Substitutions in an antibody Fv modelled against an XRE family transcriptional regulator

The target is an XRE family transcriptional regulator from Alphaproteobacteria: MTEIERFRETVEKFIASKGMTPTQFGREYAADPLFVFQLRDGREPRTPTRQRILEAIAAPKPEKEQAA

The starting antibody Fv is: VH: EVQLVESGGGLVQPGGSLRLSCAASGFTVSDFGMNWVRQAPGKGLEWVGEILFVDSPSTTHYAESVKGRFTISRDDSKNSLYLQMNSLKTEDTAVYYCARETLEPSSGGYYYYGMDPWGQGTTVTVSS VL: DIVMTQTPLSLSVTPGQPASISCKSSQSLQLSYGGGLINWVLQKPGQSPQRLIYEGSKRFSGVPDRFSGSGSGTDFTLKISRVEAEDVGVYYCMQDLLFPTFGQGTKLEIK

This is the structural model for those sequences.
Amino acid sequence: MTEIERFRETVEKFIASKGMTPTQFGREYAADPLFVFQLRDGREPRTPTRQRILEAIAAPKPEKEQAA
Amino acid sequence: EVQLVESGGGLVQPGGSLRLSCAASGFTVSDFGMNWVRQAPGKGLEWVGEILFVDSPSTTHYAESVKGRFTISRDDSKNSLYLQMNSLKTEDTAVYYCARETLEPSSGGYYYYGMDPWGQGTTVTVSS
Amino acid sequence: DIVMTQTPLSLSVTPGQPASISCKSSQSLQLSYGGGLINWVLQKPGQSPQRLIYEGSKRFSGVPDRFSGSGSGTDFTLKISRVEAEDVGVYYCMQDLLFPTFGQGTKLEIK
């Protein structure tokens, strides 16, 4: 599995786990509503872009689900 | 069985407020993006707004026709979605639906999306 | 906002005959690998809307194969190869490139 394939798989799992459409992800994380579709089409984002997105995905924000 | 049930509709005067509820069953509302869509009498569908499932604070977006007047929220303890409608206008008269944004995997590991399910709708009438 | 324009607005079809509904968008919805960011939705009489087609041509689970979608760019078409009584209702196209907008709807009736 290539680095780009791993990145695409990470993005796809994120949008599935968050109930988020590919378009919504592109708008919110990549400033491009076509971003996920371009990944699916084999486009390879540059390393800084991938790193920024991976960091944004990993950043924890309390999702109210566990307001103890 | 996955269901959405809207409630809270009614008759209200222009300038008034209402809060609509959307109770979910068969799934956890906080796991999905959720939409409000409305349909004026004898008219087509109009998207009202969305609440994304993201870390807090939840991201919301609204149609220009309602921005600043309507607020979408979620209460995970009641597994419910809400639409707070303020400064209501006669053109807000409609049946209001909540709808879940559903992603299903396809062959090749890609997900596709669409609104499913939709609730039965609740009617809001804004009239003097 | 992206404007979605449907034609015809009303369609009366003899059972077993084909039906065709056109949707034009004010901006390109084109996907680089084909199709577009357009969904088709059906609202049967007295019911809530239900999903039919995504990405211009792909059927959601449970949608009969008599429904097919095609098109690219700004021009998209929904076809029903043989209309059945259960197909009556209002069909909407919806773009999902930006915040969603719907066409005006096409009412399908049985003649």

The site comprises target residues between R8 and D41, mostly helical but including the G19–T21 loop, together with A56, I57, P60 and K61. Binder residues carry H: for the heavy chain or L: for the light chain, and target residues have no prefix. Numbering is sequential along each chain.

All structures and outcomes here are computed, and none is measured. Each variant is built on and compared with the working design, the best so far. Initially this is the starting Fv, which cannot be placed reliably on the target.

L:D96->A is predicted to worsen binding relative to the working design. It removes a negative charge from CDR-L3, but neither model is certain enough to tie the decline to a contact.

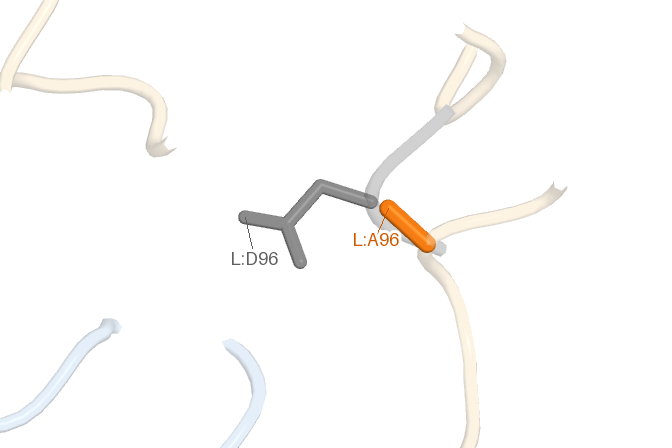
L:D96->A has no target residue near enough to draw; close-ups show old side chains in gray, new ones in orange and target residues in blue. In every panel, a dashed line is a polar contact in that particular model; only those that persist from model to model count as bonds in the text.

The combined effect of H:L103->F, L:D96->Y and L:L97->F is a weaker predicted interaction. Adding these aromatic rings to CDR-H3 and CDR-L3 leaves the binding mode unresolved, so the cause is unknown.

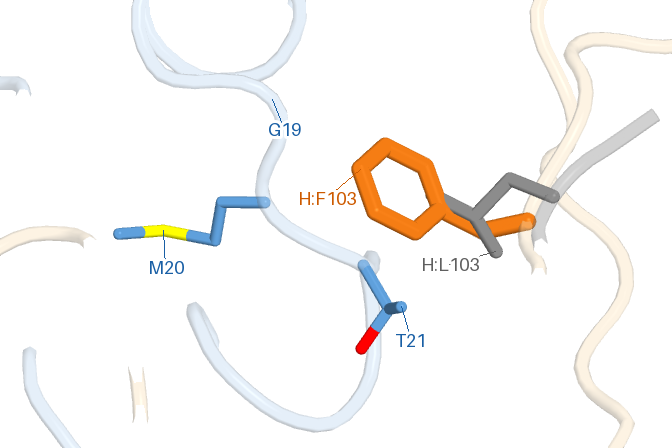
H:L103->F is shown near target G19, M20 and T21, with the old binder overlaid on the new pose.

Should H:L52->N and H:P57->L be adopted, the target is expected to be held more weakly. The pair makes one CDR-H2 position polar and frees the backbone at another, but there is no dependable pose from which to explain the result.

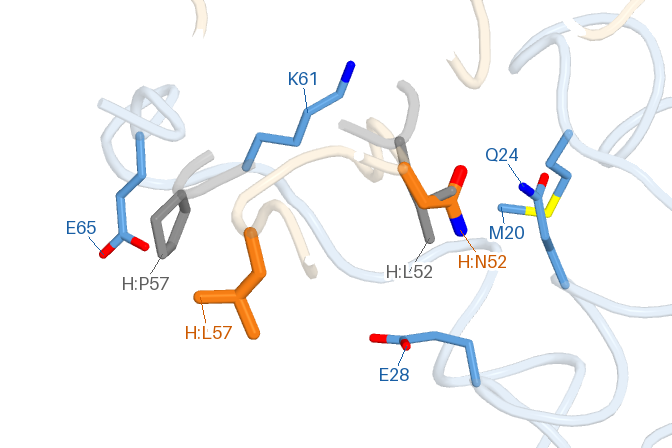
H:L52->N and H:P57->L are shown with target M20, Q24, E28, K61 and E65.

With L:L37->Q, computed binding deteriorates. An amide replaces a hydrophobic side chain in CDR-L1, and the placement of the Fv remains uncertain.

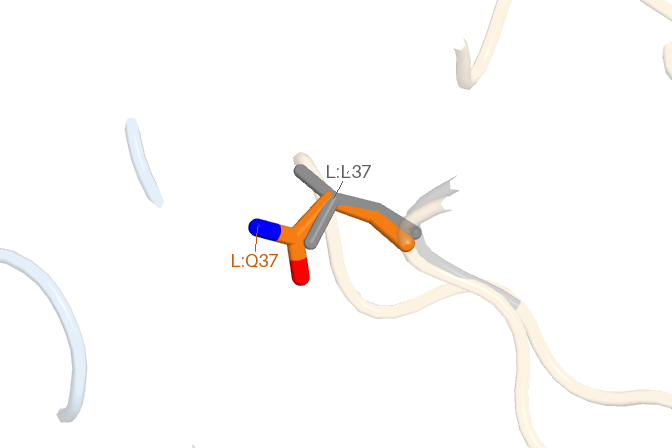
L:L37->Q is shown with the binders superposed and no target residue within drawing range.

Together, H:E50->Q and H:L52->K weaken the modelled interaction. They make CDR-H2 more positive without yielding interpretable contacts. The starting Fv remains the working design.

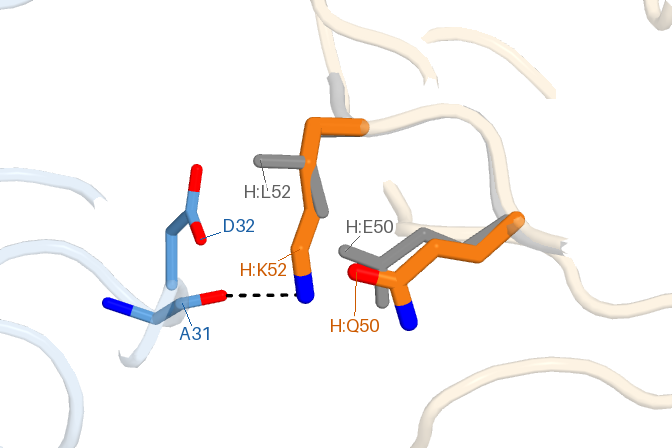
H:E50->Q and H:L52->K are shown near target A31 and D32, with the binders superposed.

If H:G33->A and L:L31->I are adopted, the target is predicted to be held more tightly. A credible pose now emerges, in which H:A33 in CDR-H1 forms a backbone-to-backbone hydrogen bond with G19 and L:I31 in CDR-L1 rests against F37. Alanine may steady a backbone that glycine leaves flexible, and isoleucine suits an aromatic neighbour, but their contributions cannot be separated. Both are carried forward.

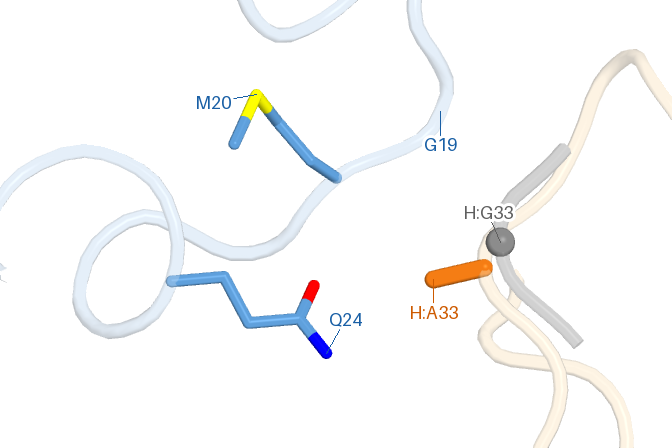
H:G33->A is shown with target G19, M20 and Q24.

With H:L52->I, predicted binding improves over the working design. This CDR-H2 residue lies against Q24 and E28 before and after, so its partners do not explain the gain. The more constrained, beta-branched isoleucine may fit that helical surface better. The substitution is kept.

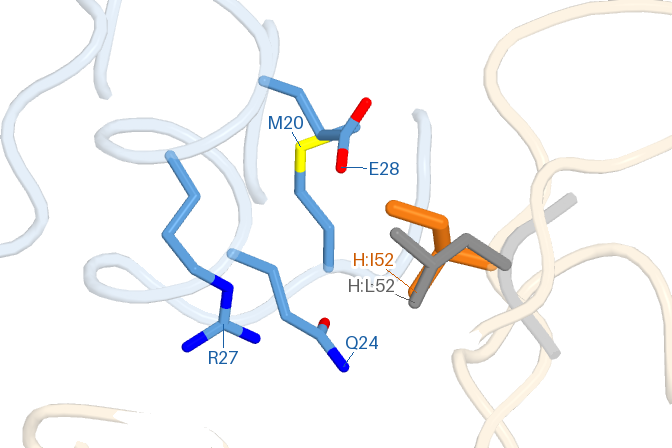
H:L52->I is shown with target M20, Q24, R27 and E28.

The net effect of H:F53->N, H:S56->K and H:G108->S is a stronger computed interaction. Whereas H:F53 in CDR-H2 only grazes K18, H:N53 sits against it and hydrogen-bonds to its backbone. The other two positions, in CDR-H2 and CDR-H3, make no persistent target contact in either form. Elsewhere, H:V54 gains packing against E28, and H:Y110 loses its hydrogen bond to the R40 backbone. The asparagine is a plausible contributor, although it is not tested alone. All three substitutions enter the working design.

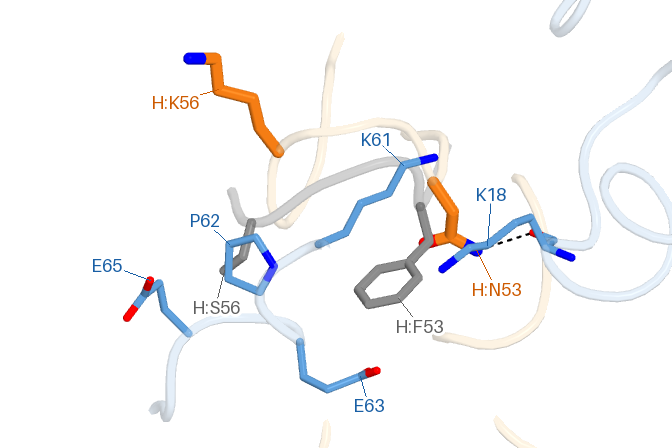
H:F53->N and H:S56->K are shown with target K18, K61, P62, E63 and E65.

Should H:V54->T be adopted, the target is expected to be held about as tightly. Valine at this CDR-H2 position contacts E28 and Y29, while threonine keeps only E28, and neighbouring H:D55 stops packing against K61. The similar shapes of the two side chains may explain the tolerance. The working design retains valine.

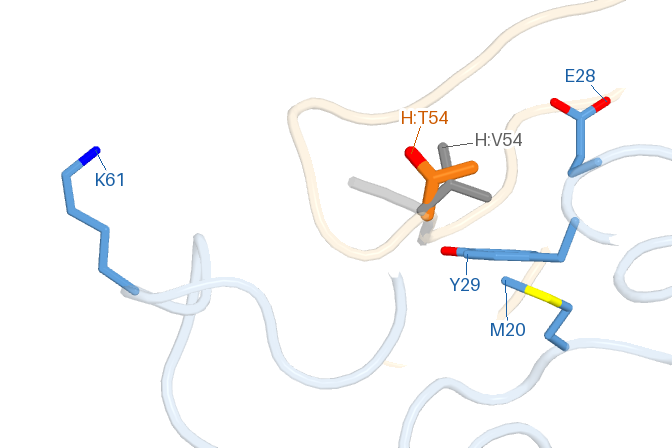
H:V54->T is shown with target M20, E28, Y29 and K61.

With H:N53->R and L:F99->D, predicted binding deteriorates sharply. In the working design, H:N53 bonds to the K18 backbone and L:F99 in CDR-L3 lies against R27, whereas the variant cannot be placed reliably. Arginine may be too long and too positive beside K18, and aspartate lacks the broad face that phenylalanine offers R27. Either could be responsible, and neither is kept.

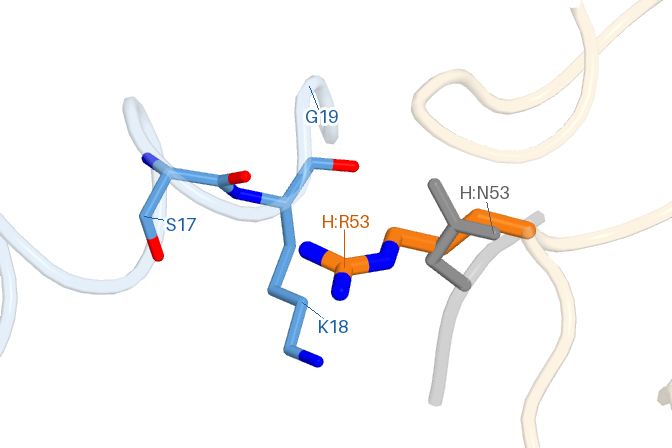
H:N53->R is overlaid on the earlier pose beside target S17, K18 and G19.

Taken together, H:V54->T, L:Y33->N and L:F99->L leave the modelled interaction about as strong. Here H:T54 retains both E28 and Y29. The smaller light-chain residues give up the packing of L:Y33 against F37, R40 and D41 and of L:F99 against R27. H:Y113 also loses a hydrogen bond to T23, while L:L37 gains packing there. The contacts do not readily explain why these losses cost so little. The working design is unchanged.

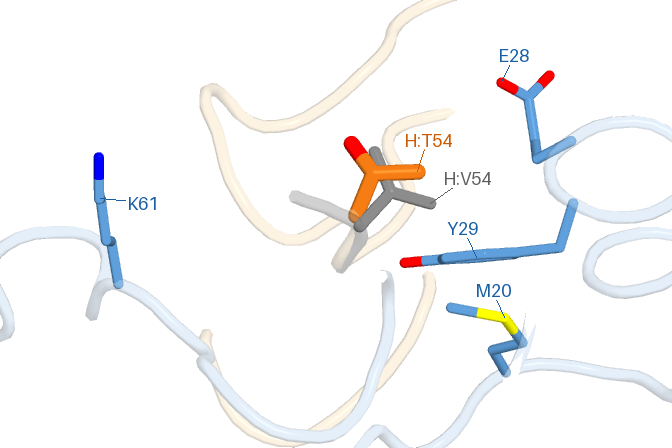
H:V54->T is shown in this variant beside target M20, E28, Y29 and K61.

If H:N53->H, H:V54->T and L:I31->L are adopted, a weaker hold on the target is predicted. H:H53 exchanges the K18 contacts for a hydrogen bond to K61, H:T54 only brushes its neighbours, and L:L31 still meets F37. H:Y110 regains its bond to the R40 backbone but leaves E12, and packing is lost between H:D55 and K61 and between L:S32 and D41. Because threonine alone is neutral, the departure from K18 is a reasonable but unproven cause. The variant is set aside.

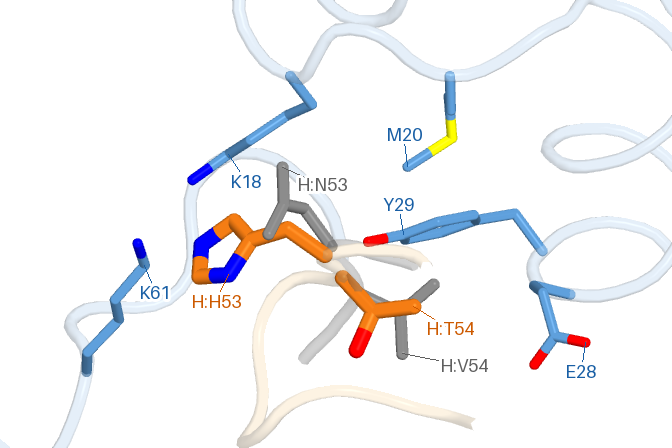
H:N53->H and H:V54->T are shown with target K18, M20, E28, Y29 and K61.

With H:D31->H and H:A33->H, computed binding falls far below that of the working design. Beforehand, H:D31 lightly touches K18 and G19, and H:A33 bonds to the G19 backbone. Afterwards, no dependable pose remains. The close approach of the two backbones may leave no room for a histidine ring, though losing the acid near K18 could also matter. Both CDR-H1 substitutions are dropped.

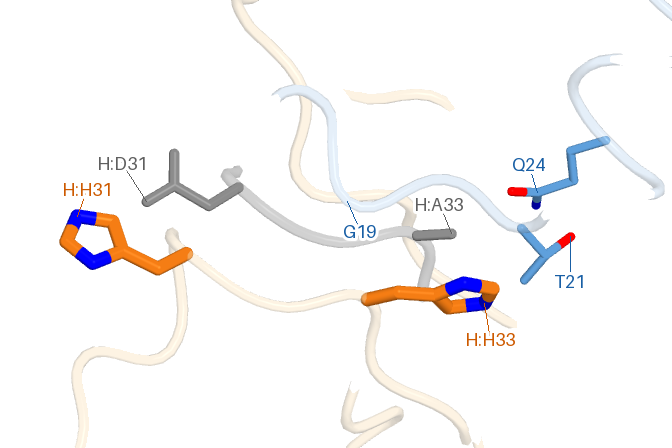
H:D31->H and H:A33->H are shown with target G19, T21 and Q24.

The main consequence of H:I52->E with H:L103->V is a much weaker predicted interaction. H:I52 had covered Q24 and E28, and H:L103 in CDR-H3 had reached I15 and M20, but the variant has no well-defined placement. Glutamate may be repelled by E28, and valine may be too short for the hydrophobic patch. The pair is not retained.

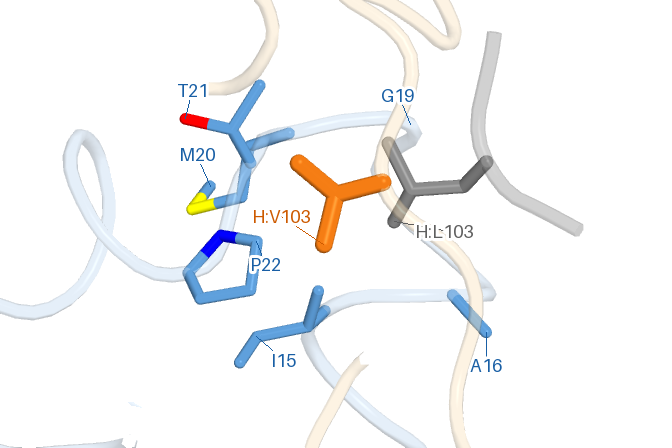
H:L103->V is overlaid on the earlier pose among target I15, A16, G19, M20, T21 and P22.

Should H:V54->P and H:D55->E be adopted, the target is expected to be held far more weakly. H:P54 contacts K18 instead of E28 and Y29, and the salt bridge from H:D55 to K61 gives way to one from H:E55 to K18. H:N53 also loses its packing against K18, as does H:L103 against I15. These shifts suggest a repositioned CDR-H2, possibly forced by the proline. The working design stands.

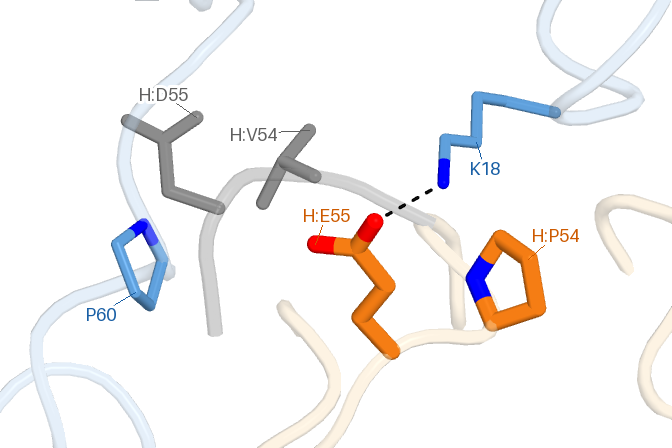
H:V54->P and H:D55->E are shown near target K18 and P60, with the binders superposed.

With H:V54->T and L:P100->R, predicted binding improves over the working design. H:T54 keeps E28 but not Y29, and H:D55 loses its packing against K61. In CDR-L3, L:R100 just reaches T21, where proline made no lasting target contact. Since H:V54->T alone is neutral in the same background, the gain appears to depend on L:P100->R. So marginal a contact hardly explains it, and a change in the loop on losing proline is one possibility. Both substitutions are kept.

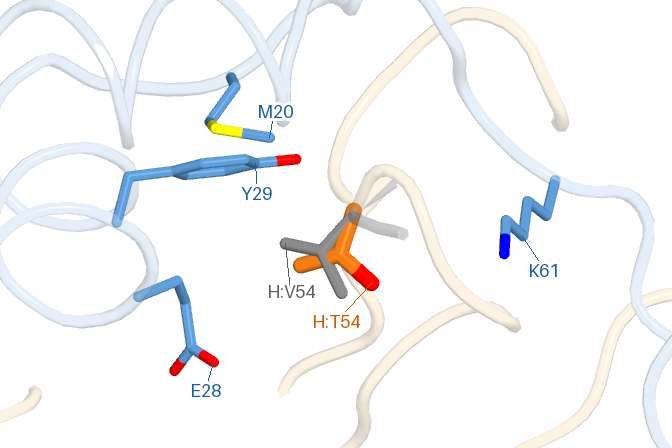
H:V54->T is shown among target M20, E28, Y29 and K61.

This last variant is the best overall, with a confidently modelled interface and far better predicted binding than the start. It carries H:G33->A, H:L52->I, H:F53->N, H:V54->T, H:S56->K, H:G108->S, L:L31->I and L:P100->R.

Its sequence is: VH: EVQLVESGGGLVQPGGSLRLSCAASGFTVSDFAMNWVRQAPGKGLEWVGEIINTDKPSTTHYAESVKGRFTISRDDSKNSLYLQMNSLKTEDTAVYYCARETLEPSSSGYYYYGMDPWGQGTTVTVSS VL: DIVMTQTPLSLSVTPGQPASISCKSSQSLQISYGGGLINWVLQKPGQSPQRLIYEGSKRFSGVPDRFSGSGSGTDFTLKISRVEAEDVGVYYCMQDLLFRTFGQGTKLEIK

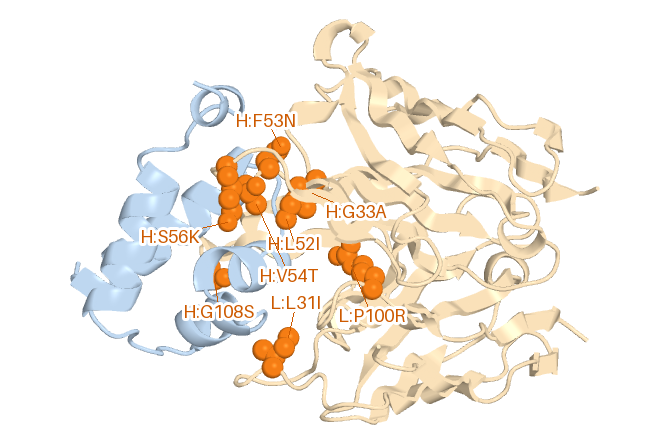
The final complex is shown with the target in pale blue, the binder in pale orange and side chains that differ from the start as orange spheres.

Against this target, the predictions favor hydrogen bonds to the backbone at K18 and G19, made by a compact amide at H:53 and the main chain of a small residue at H:33. Beside these they favor aliphatic packing, with H:I52 on Q24 and E28 and H:L103 on I15 and M20. Either valine or threonine serves at H:54, and with threonine there, arginine is preferred to proline at L:100. Only H:L52->I improves the prediction as a lone substitution, so the other gains are less securely assigned.

In the final model, hydrophobic and aromatic side chains at L:I31, L:Y33, L:L37, L:L97 and H:Y113 cover the patch formed by P33, L34 and F37, although the rings at L:33 and L:99 appear dispensable. Polar pairs add to this packing: H:E50 with Q24 and R27, H:H61 with E28, L:D96 with T23, L:S32 with D41, and H:Y110 and H:Y111 with R40.

On the evidence of combined substitutions, the predictions favor avoiding bulk at H:33, an acid at H:52, large or positive side chains at H:53, proline at H:54, a shorter side chain at H:103 and an acid at L:99.